The target is the UPF0102 protein KKC94_04415, from the bacterial candidate phyla.

Target sequence: MEKHEFGLWAEEQACRFLEARGMRVLERRVRFREGEIDVICEGPDGRLLFVEVKGRRSAEFGDVVESLTTQKVRRTRRAIWRWREASGDRRPGRMAFLGLELMPNKHLKFHFHDF

Starting minibinder: RATKIGDDLSLNQFAQLSAFIAKFEPKDVTIIDAKLIRFERLSDKKALATVRATDQFGRITIFDVDVTLISGDTLRLALYRDGELLGTVDVPAE

Predicted structure:
């Protein structure tokens, strides 16, 4: 599976994971000059969740959660502000991280953290 | 073009199988861990596979998969749970 194809697959799996937890996916791959949001969804309580999705295919990449950086968080917050401005959506929301590990021994694991 | 089934699923084939399994999750259930625990080639055209899936509650479900090479470019995966056919998905043979 090529890198681009894997990224699309990982995003699709992330959306399925979120939907199984009662989320409704509103938008995907939202991009602005200031930053980007991988998935925007609405929880069953009506609150928003802004999700960073990261797929990995090797245990050599280490801890998927540790891939979050201060700069990445800042960029995502800027993109959220831009999205709220463009959409007019003022619902309360939180950021989240969803990691997917697809290992060579045919093992798939999910790691989910909200902030 | 494939003339026979290999000795294992490719990583891409497993990824597509995992996506297909997720479609049959009950309401309120999310698979958080899926592992191919068996692959047994029966012939050039047929194999059996087994996936162990763990949900968010720690419950384990075993899926059996009949694998058939139906053409030089297509592998058909028939997904079973507790002997019941849930559905089929066609994936690239290579």
């Amino acid at each position: 599976m090529e890198k681009h194809e894997f990224g699309l697959w990982a995003e699709e799996q992330a959306c399925r994971f979120l939907e199984a937890r009662g989320m409704r996916v509103l938008e995907r791959r939202v991009r602005f000059r200031e930053g980007e949001i991988d998935v925007i969804c609405e929880g069953p309580d009506g609150r928003l969740l802004f999700v960073e999705v990261k797929g990995r295919r090797s245990a050599e990449f280490g801890d998927v959660v540790e891939s979050l950086t201060t700069q990445k968080v800042r960029r995502t917050r800027r993109a959220i502000w831009r999205w709220r401005e463009a959409s007019g959506d003022r619902r309360p929301g939180r950021m989240a991280f969803l990691g997917l590990e697809l290992m060579p021994n045919k093992h798939l694991k999910f790691h989910f953290h909200d902030f | 073009r494939a003339t026979k089934i290999g000795d294992d699923l490719s990583l891409n084939q497993f990824a597509q199988l995992s996506a297909f399994i997720a479609k049959f999750e009950p309401k309120d259930v999310t698979i958080i861990d899926a592992k191919l625990i068996r692959f047994e080639r029966l012939s050039d055209k047929k194999a059996l596979a087994t996936v162990r899936a763990t949900d968010q509650f720690g419950r384990i479900t075993i899926f059996d998969v009949d694998v058939t090479l139906i053409s030089g470019d297509t592998l058909r995966l028939a997904l079973y749970r507790d002997g019941e056919l849930l559905g089929t998905v066609d994936v690239p043979a290579e």

Every structure and binding outcome described here comes from computational prediction, not measurement.

## Trial 1: F14N+K35P

F14N+K35P ranks lower than the starting design, which remains the current lead. Neither has a reliable modelled pose, so contacts cannot explain the difference. In general terms, Asn removes an aromatic surface from the binder's first helix, and Pro removes a backbone NH from its first strand.

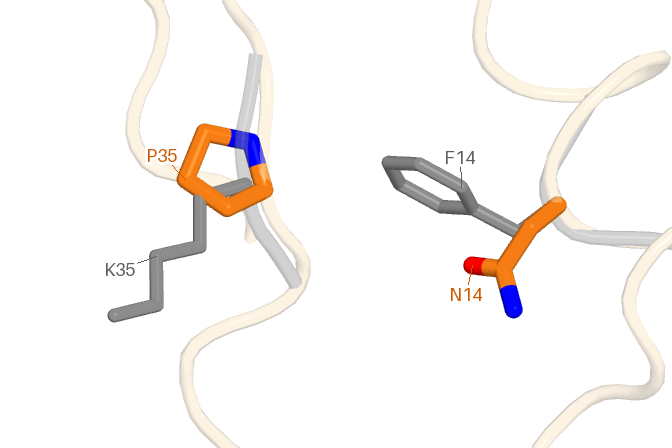
F14N+K35P with the old binder overlaid on the new pose and no target residue near enough to draw; close-ups show old side chains in gray, new ones in orange and target residues in blue. These views use one predicted model apiece and draw its polar contacts as dashes; the description keeps to bonds found in a majority of the models.

## Trial 2: L11R+T30D

L11R+T30D is predicted to impair binding and is dropped. The swaps put charges at binder position 11, in the first helix, and position 30, in a loop. The placement on the target is still uncertain, so there are no dependable contacts to compare.

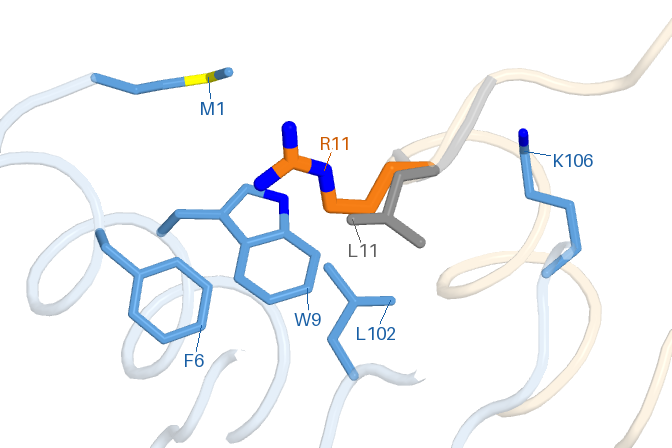
L11R, with the old binder overlaid on the new pose, and target Met1, Phe6, Trp9, Leu102 and Lys106.

## Trial 3: L9Q+A19G

L9Q+A19G also ranks lower, leaving the starting design in place. Gln makes a binder loop more polar, and Gly tends to loosen a helix. Either could matter, but again the model finds no convincing pose.

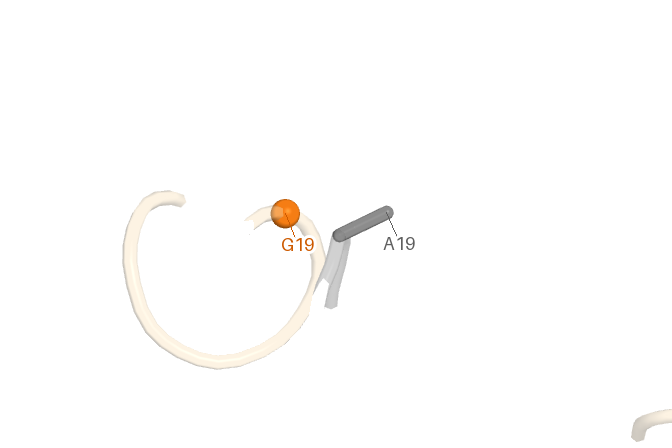
A19G, with the old binder overlaid on the new pose and no target residue near enough to draw.

## Trial 4: A15L+K23D

A15L+K23D is predicted to improve binding and becomes the current lead. A well-defined pose now appears, with both new residues of the binder's first helix in the interface. Leu15 rests against target Met1, Phe6 and Trp9, a hydrophobic patch that the shorter Ala presumably could not fill. Binder Asp23 forms a salt bridge with target Arg16, which the original Lys would be expected to repel. Both changes make chemical sense, but their contributions cannot be separated.

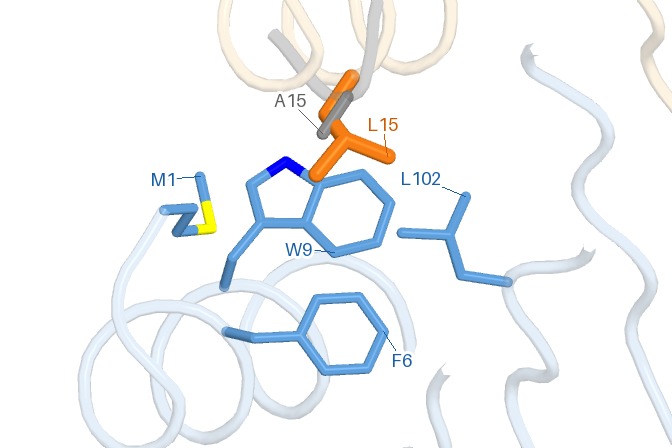
A15L with target Met1, Phe6, Trp9 and Leu102.

## Trial 5: L11E+F14M

L11E+F14M is predicted to be strongly deleterious and is discarded. In the current lead, binder Leu11 lies against target Leu102, and binder Phe14 against target Lys106 and His107. The variant has no reliable pose. A carboxylate is a poor partner for leucine, and flexible Met may not replace a flat aromatic ring.

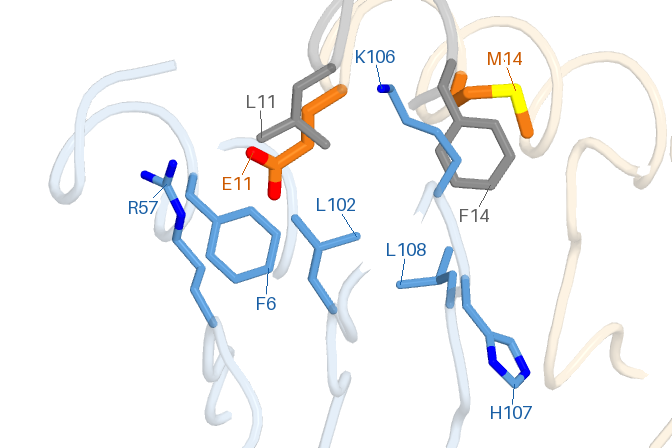
L11E+F14M overlaid on the earlier pose, with target Phe6, Arg57, Leu102, Lys106, His107 and Leu108.

## Trial 6: F14P+D23L

F14P+D23L ranks far lower, so the current lead stands. The defined pose disappears. Pro removes the binder ring that meets target Lys106 and His107 and may distort the helix, while Leu cannot form the salt bridge to target Arg16.

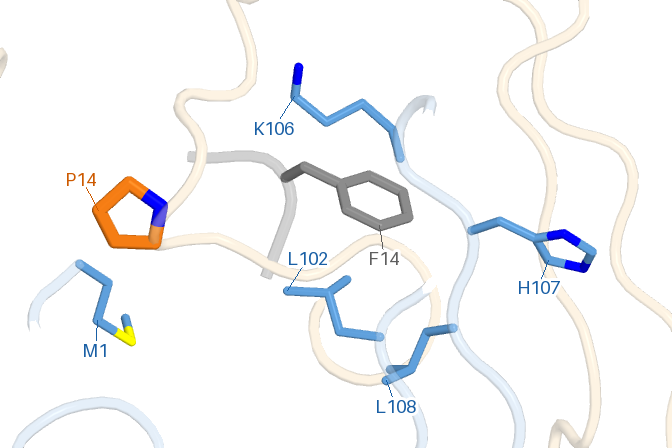
F14P overlaid on the earlier pose, with target Met1, Leu102, Lys106, His107 and Leu108.

## Trial 7: L11R+L15I

L11R+L15I is predicted to impair binding severely and is not kept. The binder can no longer be placed with confidence. Arg brings a charge to the position facing target Leu102, as Glu did in trial 5. Ile stays hydrophobic, but its branch next to the backbone may fit target Met1, Phe6 and Trp9 less well than Leu.

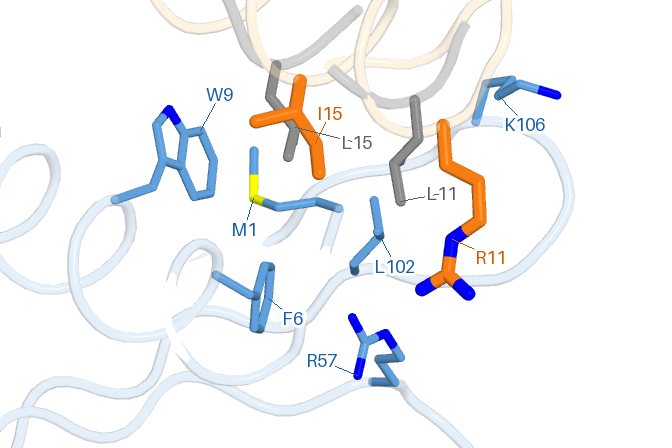
L15I+L11R with target Met1, Phe6, Trp9, Arg57, Leu102 and Lys106.

## Trial 8: D28G+T30A

D28G+T30A ranks higher and takes over as the current lead. In this binder loop, Asp28 had no consistent target contact, whereas Gly28 and its neighbor Val29 both make backbone hydrogen bonds to target Ala20. Binder Ala30 keeps Thr's contact with target Phe17 and adds target Arg21. Binder Ile32 now reaches Phe17 too, although binder Asp33 loses contact with target Lys109. Smaller side chains, along with glycine's backbone freedom, probably let the loop settle closer to the target helix.

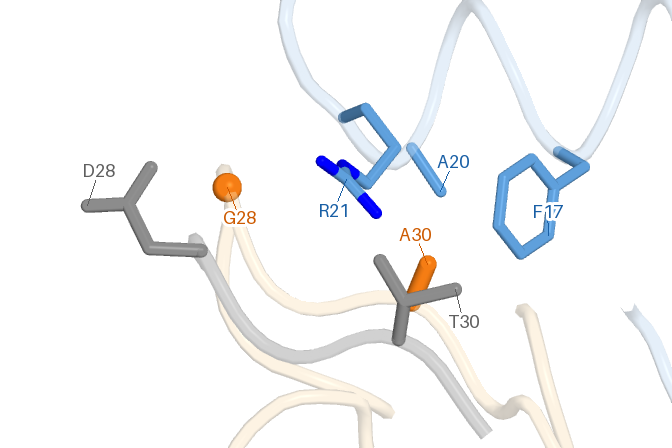
D28G+T30A with target Phe17, Ala20 and Arg21.

## Trial 9: K35Y+L36K

K35Y+L36K is predicted to be very harmful and is set aside. Both positions lie in the binder's first strand, where Lys35 leans on target His107, and Leu36 both packs against target Lys106 and hydrogen-bonds to its backbone. The variant has no trustworthy pose. The new Lys36 might repel target Lys106, though the bulky Tyr could also be responsible.

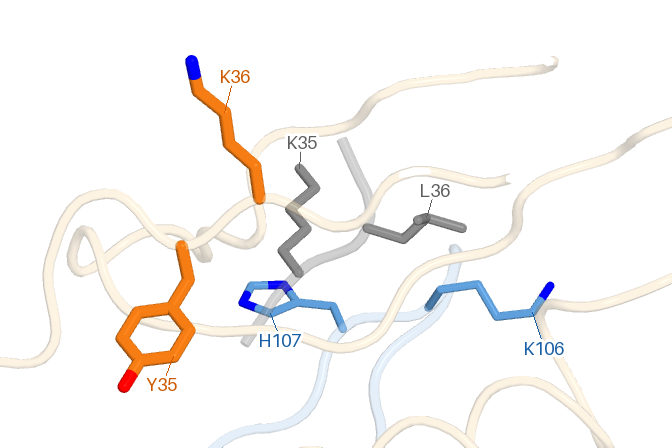
K35Y+L36K overlaid on the earlier pose, with target Lys106 and His107.

## Trial 10: S18A+E94D

S18A+E94D is predicted to be beneficial, and both swaps join the current lead. The contacts do not explain why. Binder residue 18 only grazes target Leu108 as either Ser or Ala, and the binder's C-terminal residue 94 has no lasting target contact in either form. Ala's greater helix propensity is one possible reason.

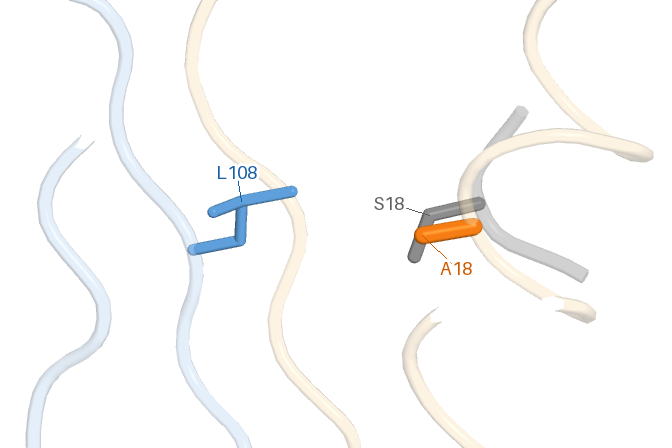
S18A with target Leu108.

## Trial 11: D8W+L36Y

D8W+L36Y ranks much lower and is dropped. Both swaps alter binder residues that hold target Lys106, and the pose becomes uncertain. Trp cannot replace the salt bridge from Asp8 in the binder's N-terminal loop, and Tyr may be too large for the space Leu36 occupies.

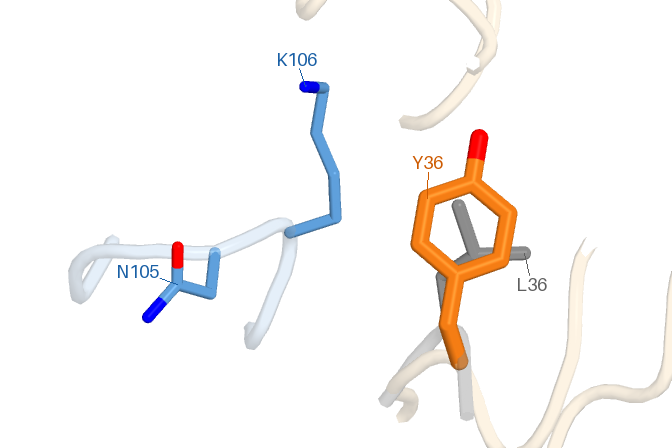
L36Y overlaid on the earlier pose, with target Asn105 and Lys106.

## Trial 12: A30G+L36Q

A30G+L36Q is predicted to impair binding greatly, and the current lead is unchanged. Binder Gln36 retains both the backbone bond and the packing with target Lys106. The visible losses are around the binder loop: Gly30 gives up Ala's packing on target Phe17 and Arg21, merely brushing Ala20 and Arg21, and binder Ile32 also loses Phe17. This suggests that Ala's methyl group matters, although a cost from Gln is not excluded.

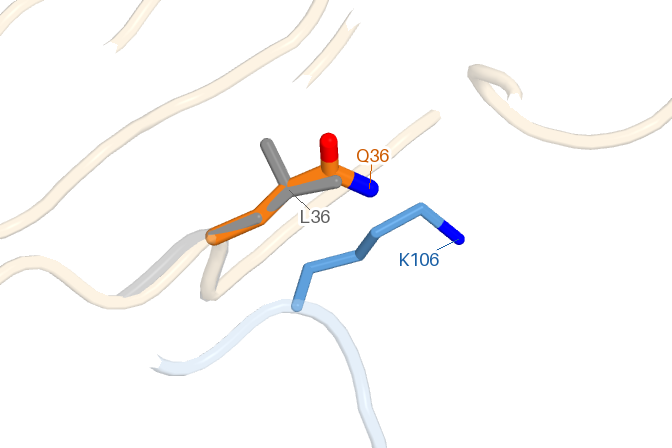
L36Q with target Lys106.

## Trial 13: D8R+D33N

D8R+D33N is predicted to be highly deleterious and is not retained. No dependable pose remains. Arg puts a positive charge where binder Asp8 paired with target Lys106. In the binder strand, Asp33 touched and hydrogen-bonded to target His107; Asn has a similar shape but lacks the charge. The charge reversal is the more obvious suspect, but it is not tested alone.

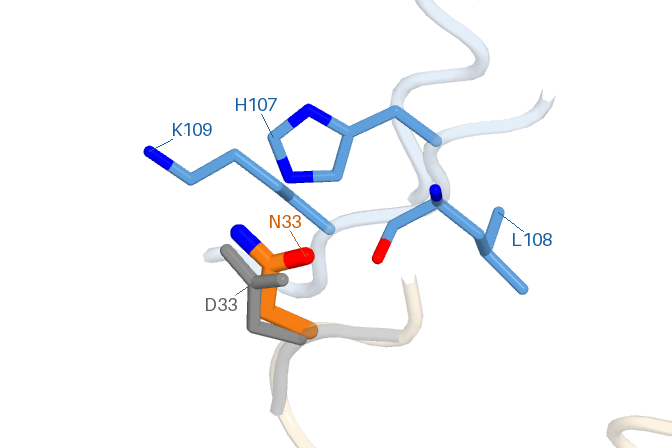
D33N overlaid on the earlier pose, with target His107, Leu108 and Lys109.

## Trial 14: A19E+G28Y

A19E+G28Y ranks far below the current lead and is discarded. Binder Ala19 only skimmed target Gln13 and Arg16, while Glu packs against both, forms a salt bridge with Arg16 and hydrogen-bonds to target Trp9. However, binder Tyr28 now rests on target Gly22, both loop hydrogen bonds to target Ala20 vanish, and binder Ala30 loses target Arg21. The large ring probably displaces the loop, outweighing anything Glu offers.

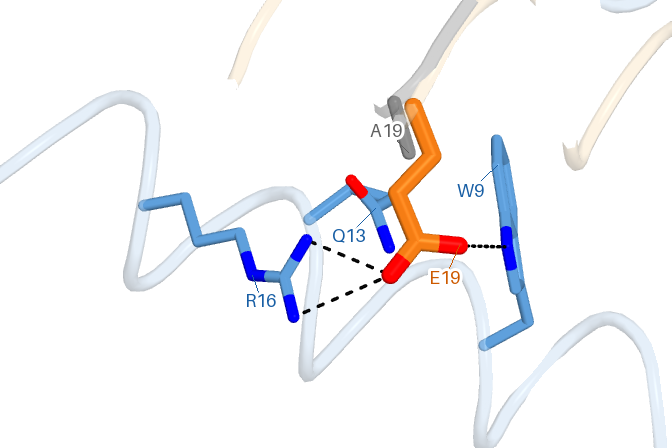
A19E with target Trp9, Gln13 and Arg16.

## Trial 15: L15V+K27P

L15V+K27P is predicted to be harmful, so neither swap is kept. Binder Leu15 spans target Met1, Phe6, Trp9 and Leu102 in the current lead, but Val reaches only the last two, and binder Phe14 picks up Leu102. In the binder loop, Pro27 loses Lys's faint contact with target Ala20. Underfilling the hydrophobic patch is a plausible cause.

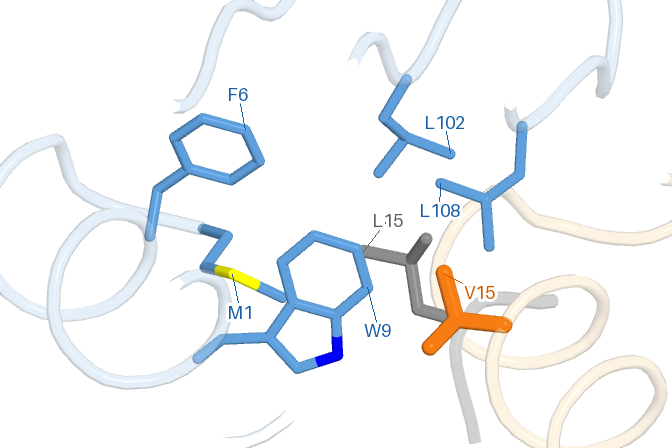
L15V with target Met1, Phe6, Trp9, Leu102 and Leu108.

## Trial 16: A34K+K35N

A34K+K35N ranks much lower and is dropped. The contacts give no clear reason: binder Lys34 keeps Ala's backbone bond to target Leu108, and binder Asn35 still touches target His107. A charge beside Leu108, or Asn's low strand propensity, might contribute.

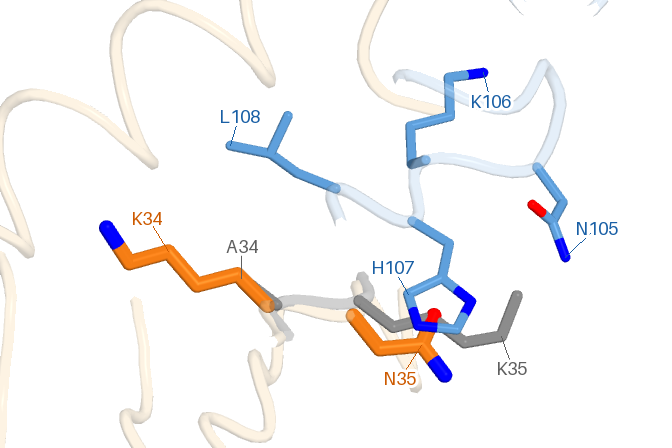
A34K+K35N with target Asn105, Lys106, His107 and Leu108.

## Trial 17: L15F+A34F

L15F+A34F is predicted to impair binding sharply, and the current lead holds. Binder Phe15 meets the same four target residues as Leu. Binder Phe34 keeps the backbone bond and adds packing against target Leu108 and Phe110, while binder Phe14 loses target His107. Two added rings may crowd the interface despite the extra hydrophobic contact.

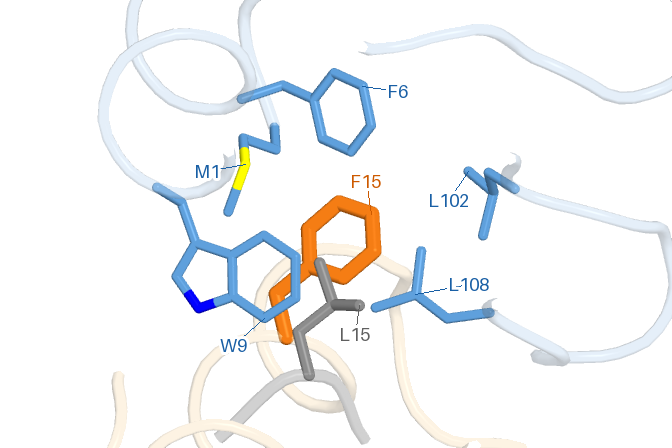
L15F with target Met1, Phe6, Trp9, Leu102 and Leu108.

## Trial 18: L15V+D33A

L15V+D33A ranks far lower and is not adopted. Binder Val15 loses target Phe6. Binder Ala33 cannot make Asp's hydrogen bond to target His107 and only brushes His107, Leu108 and Lys109. The binder loop also loses both bonds to target Ala20 and its contact with Arg21. The drop exceeds that of trial 15, which shares L15V, hinting that Asp33 matters, although that trial also carried K27P.

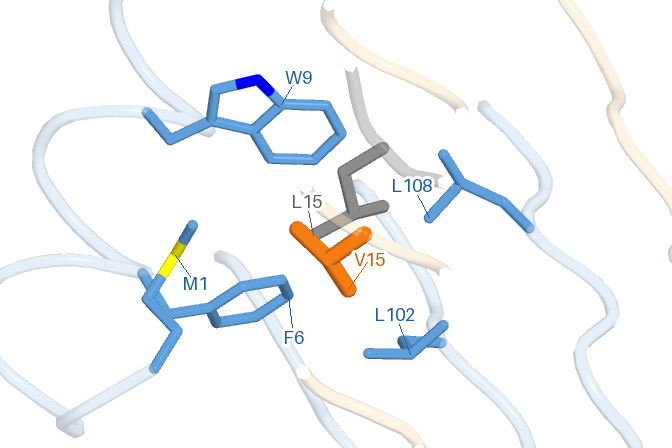
L15V with target Met1, Phe6, Trp9, Leu102 and Leu108.

## What the target wants

The best design is the one from trial 10, carrying A15L+S18A+K23D+D28G+T30A+E94D. It ranks far higher than the start and has a confidently predicted interface.

Final sequence: RATKIGDDLSLNQFLQLAAFIADFEPKGVAIIDAKLIRFERLSDKKALATVRATDQFGRITIFDVDVTLISGDTLRLALYRDGELLGTVDVPAD

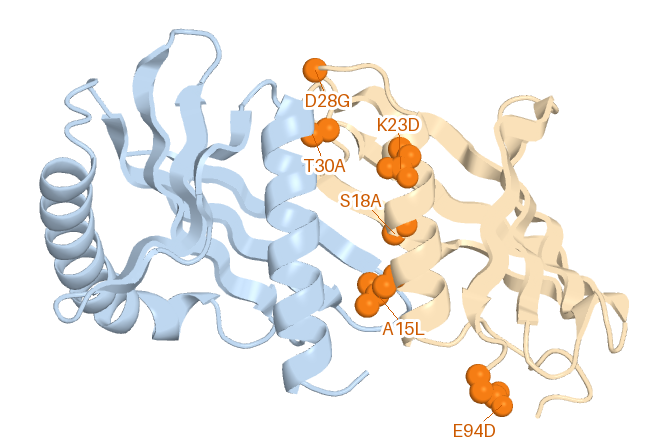
The whole final complex, with the target in pale blue, the binder in pale orange and side chains that differ from the start as orange spheres.

Because the swaps come in pairs, preferences at single positions are inferences. On the binder's first helix, the predictions favor hydrophobic side chains of the right size: Leu15 against target Met1, Phe6, Trp9 and Leu102, Leu11 against Leu102 and Lys106, and Phe14 against Lys106 and His107. They also favor acidic residues opposite the target's positive charges, with binder Asp23 at Arg16 and binder Asp8 at Lys106, whose neighbor Leu9 adds a hydrogen bond there.

The binder loop does best with small residues. Gly28 and Val29 bond to the backbone of target Ala20, while Ala30 sits against target Phe17 and Arg21. Binder Ile32, Ala34 and Leu36 then pair through their backbones with target Phe110, Leu108 and Lys106. Along that strand, the preferred side chains are Ile32 against target Phe17, Asp33 and Lys35 at target His107, a small Ala34 and an aliphatic Leu36.

The predictions disfavor variants with a charge at binder position 11, no ring at 14, another size or shape at 15, bulk at 28 or 34, Gly at 30, or no Asp at 8, 23 or 33. Added side-chain contacts are not enough on their own: the favored design combines snug packing with backbone hydrogen bonds from both the loop and the strand.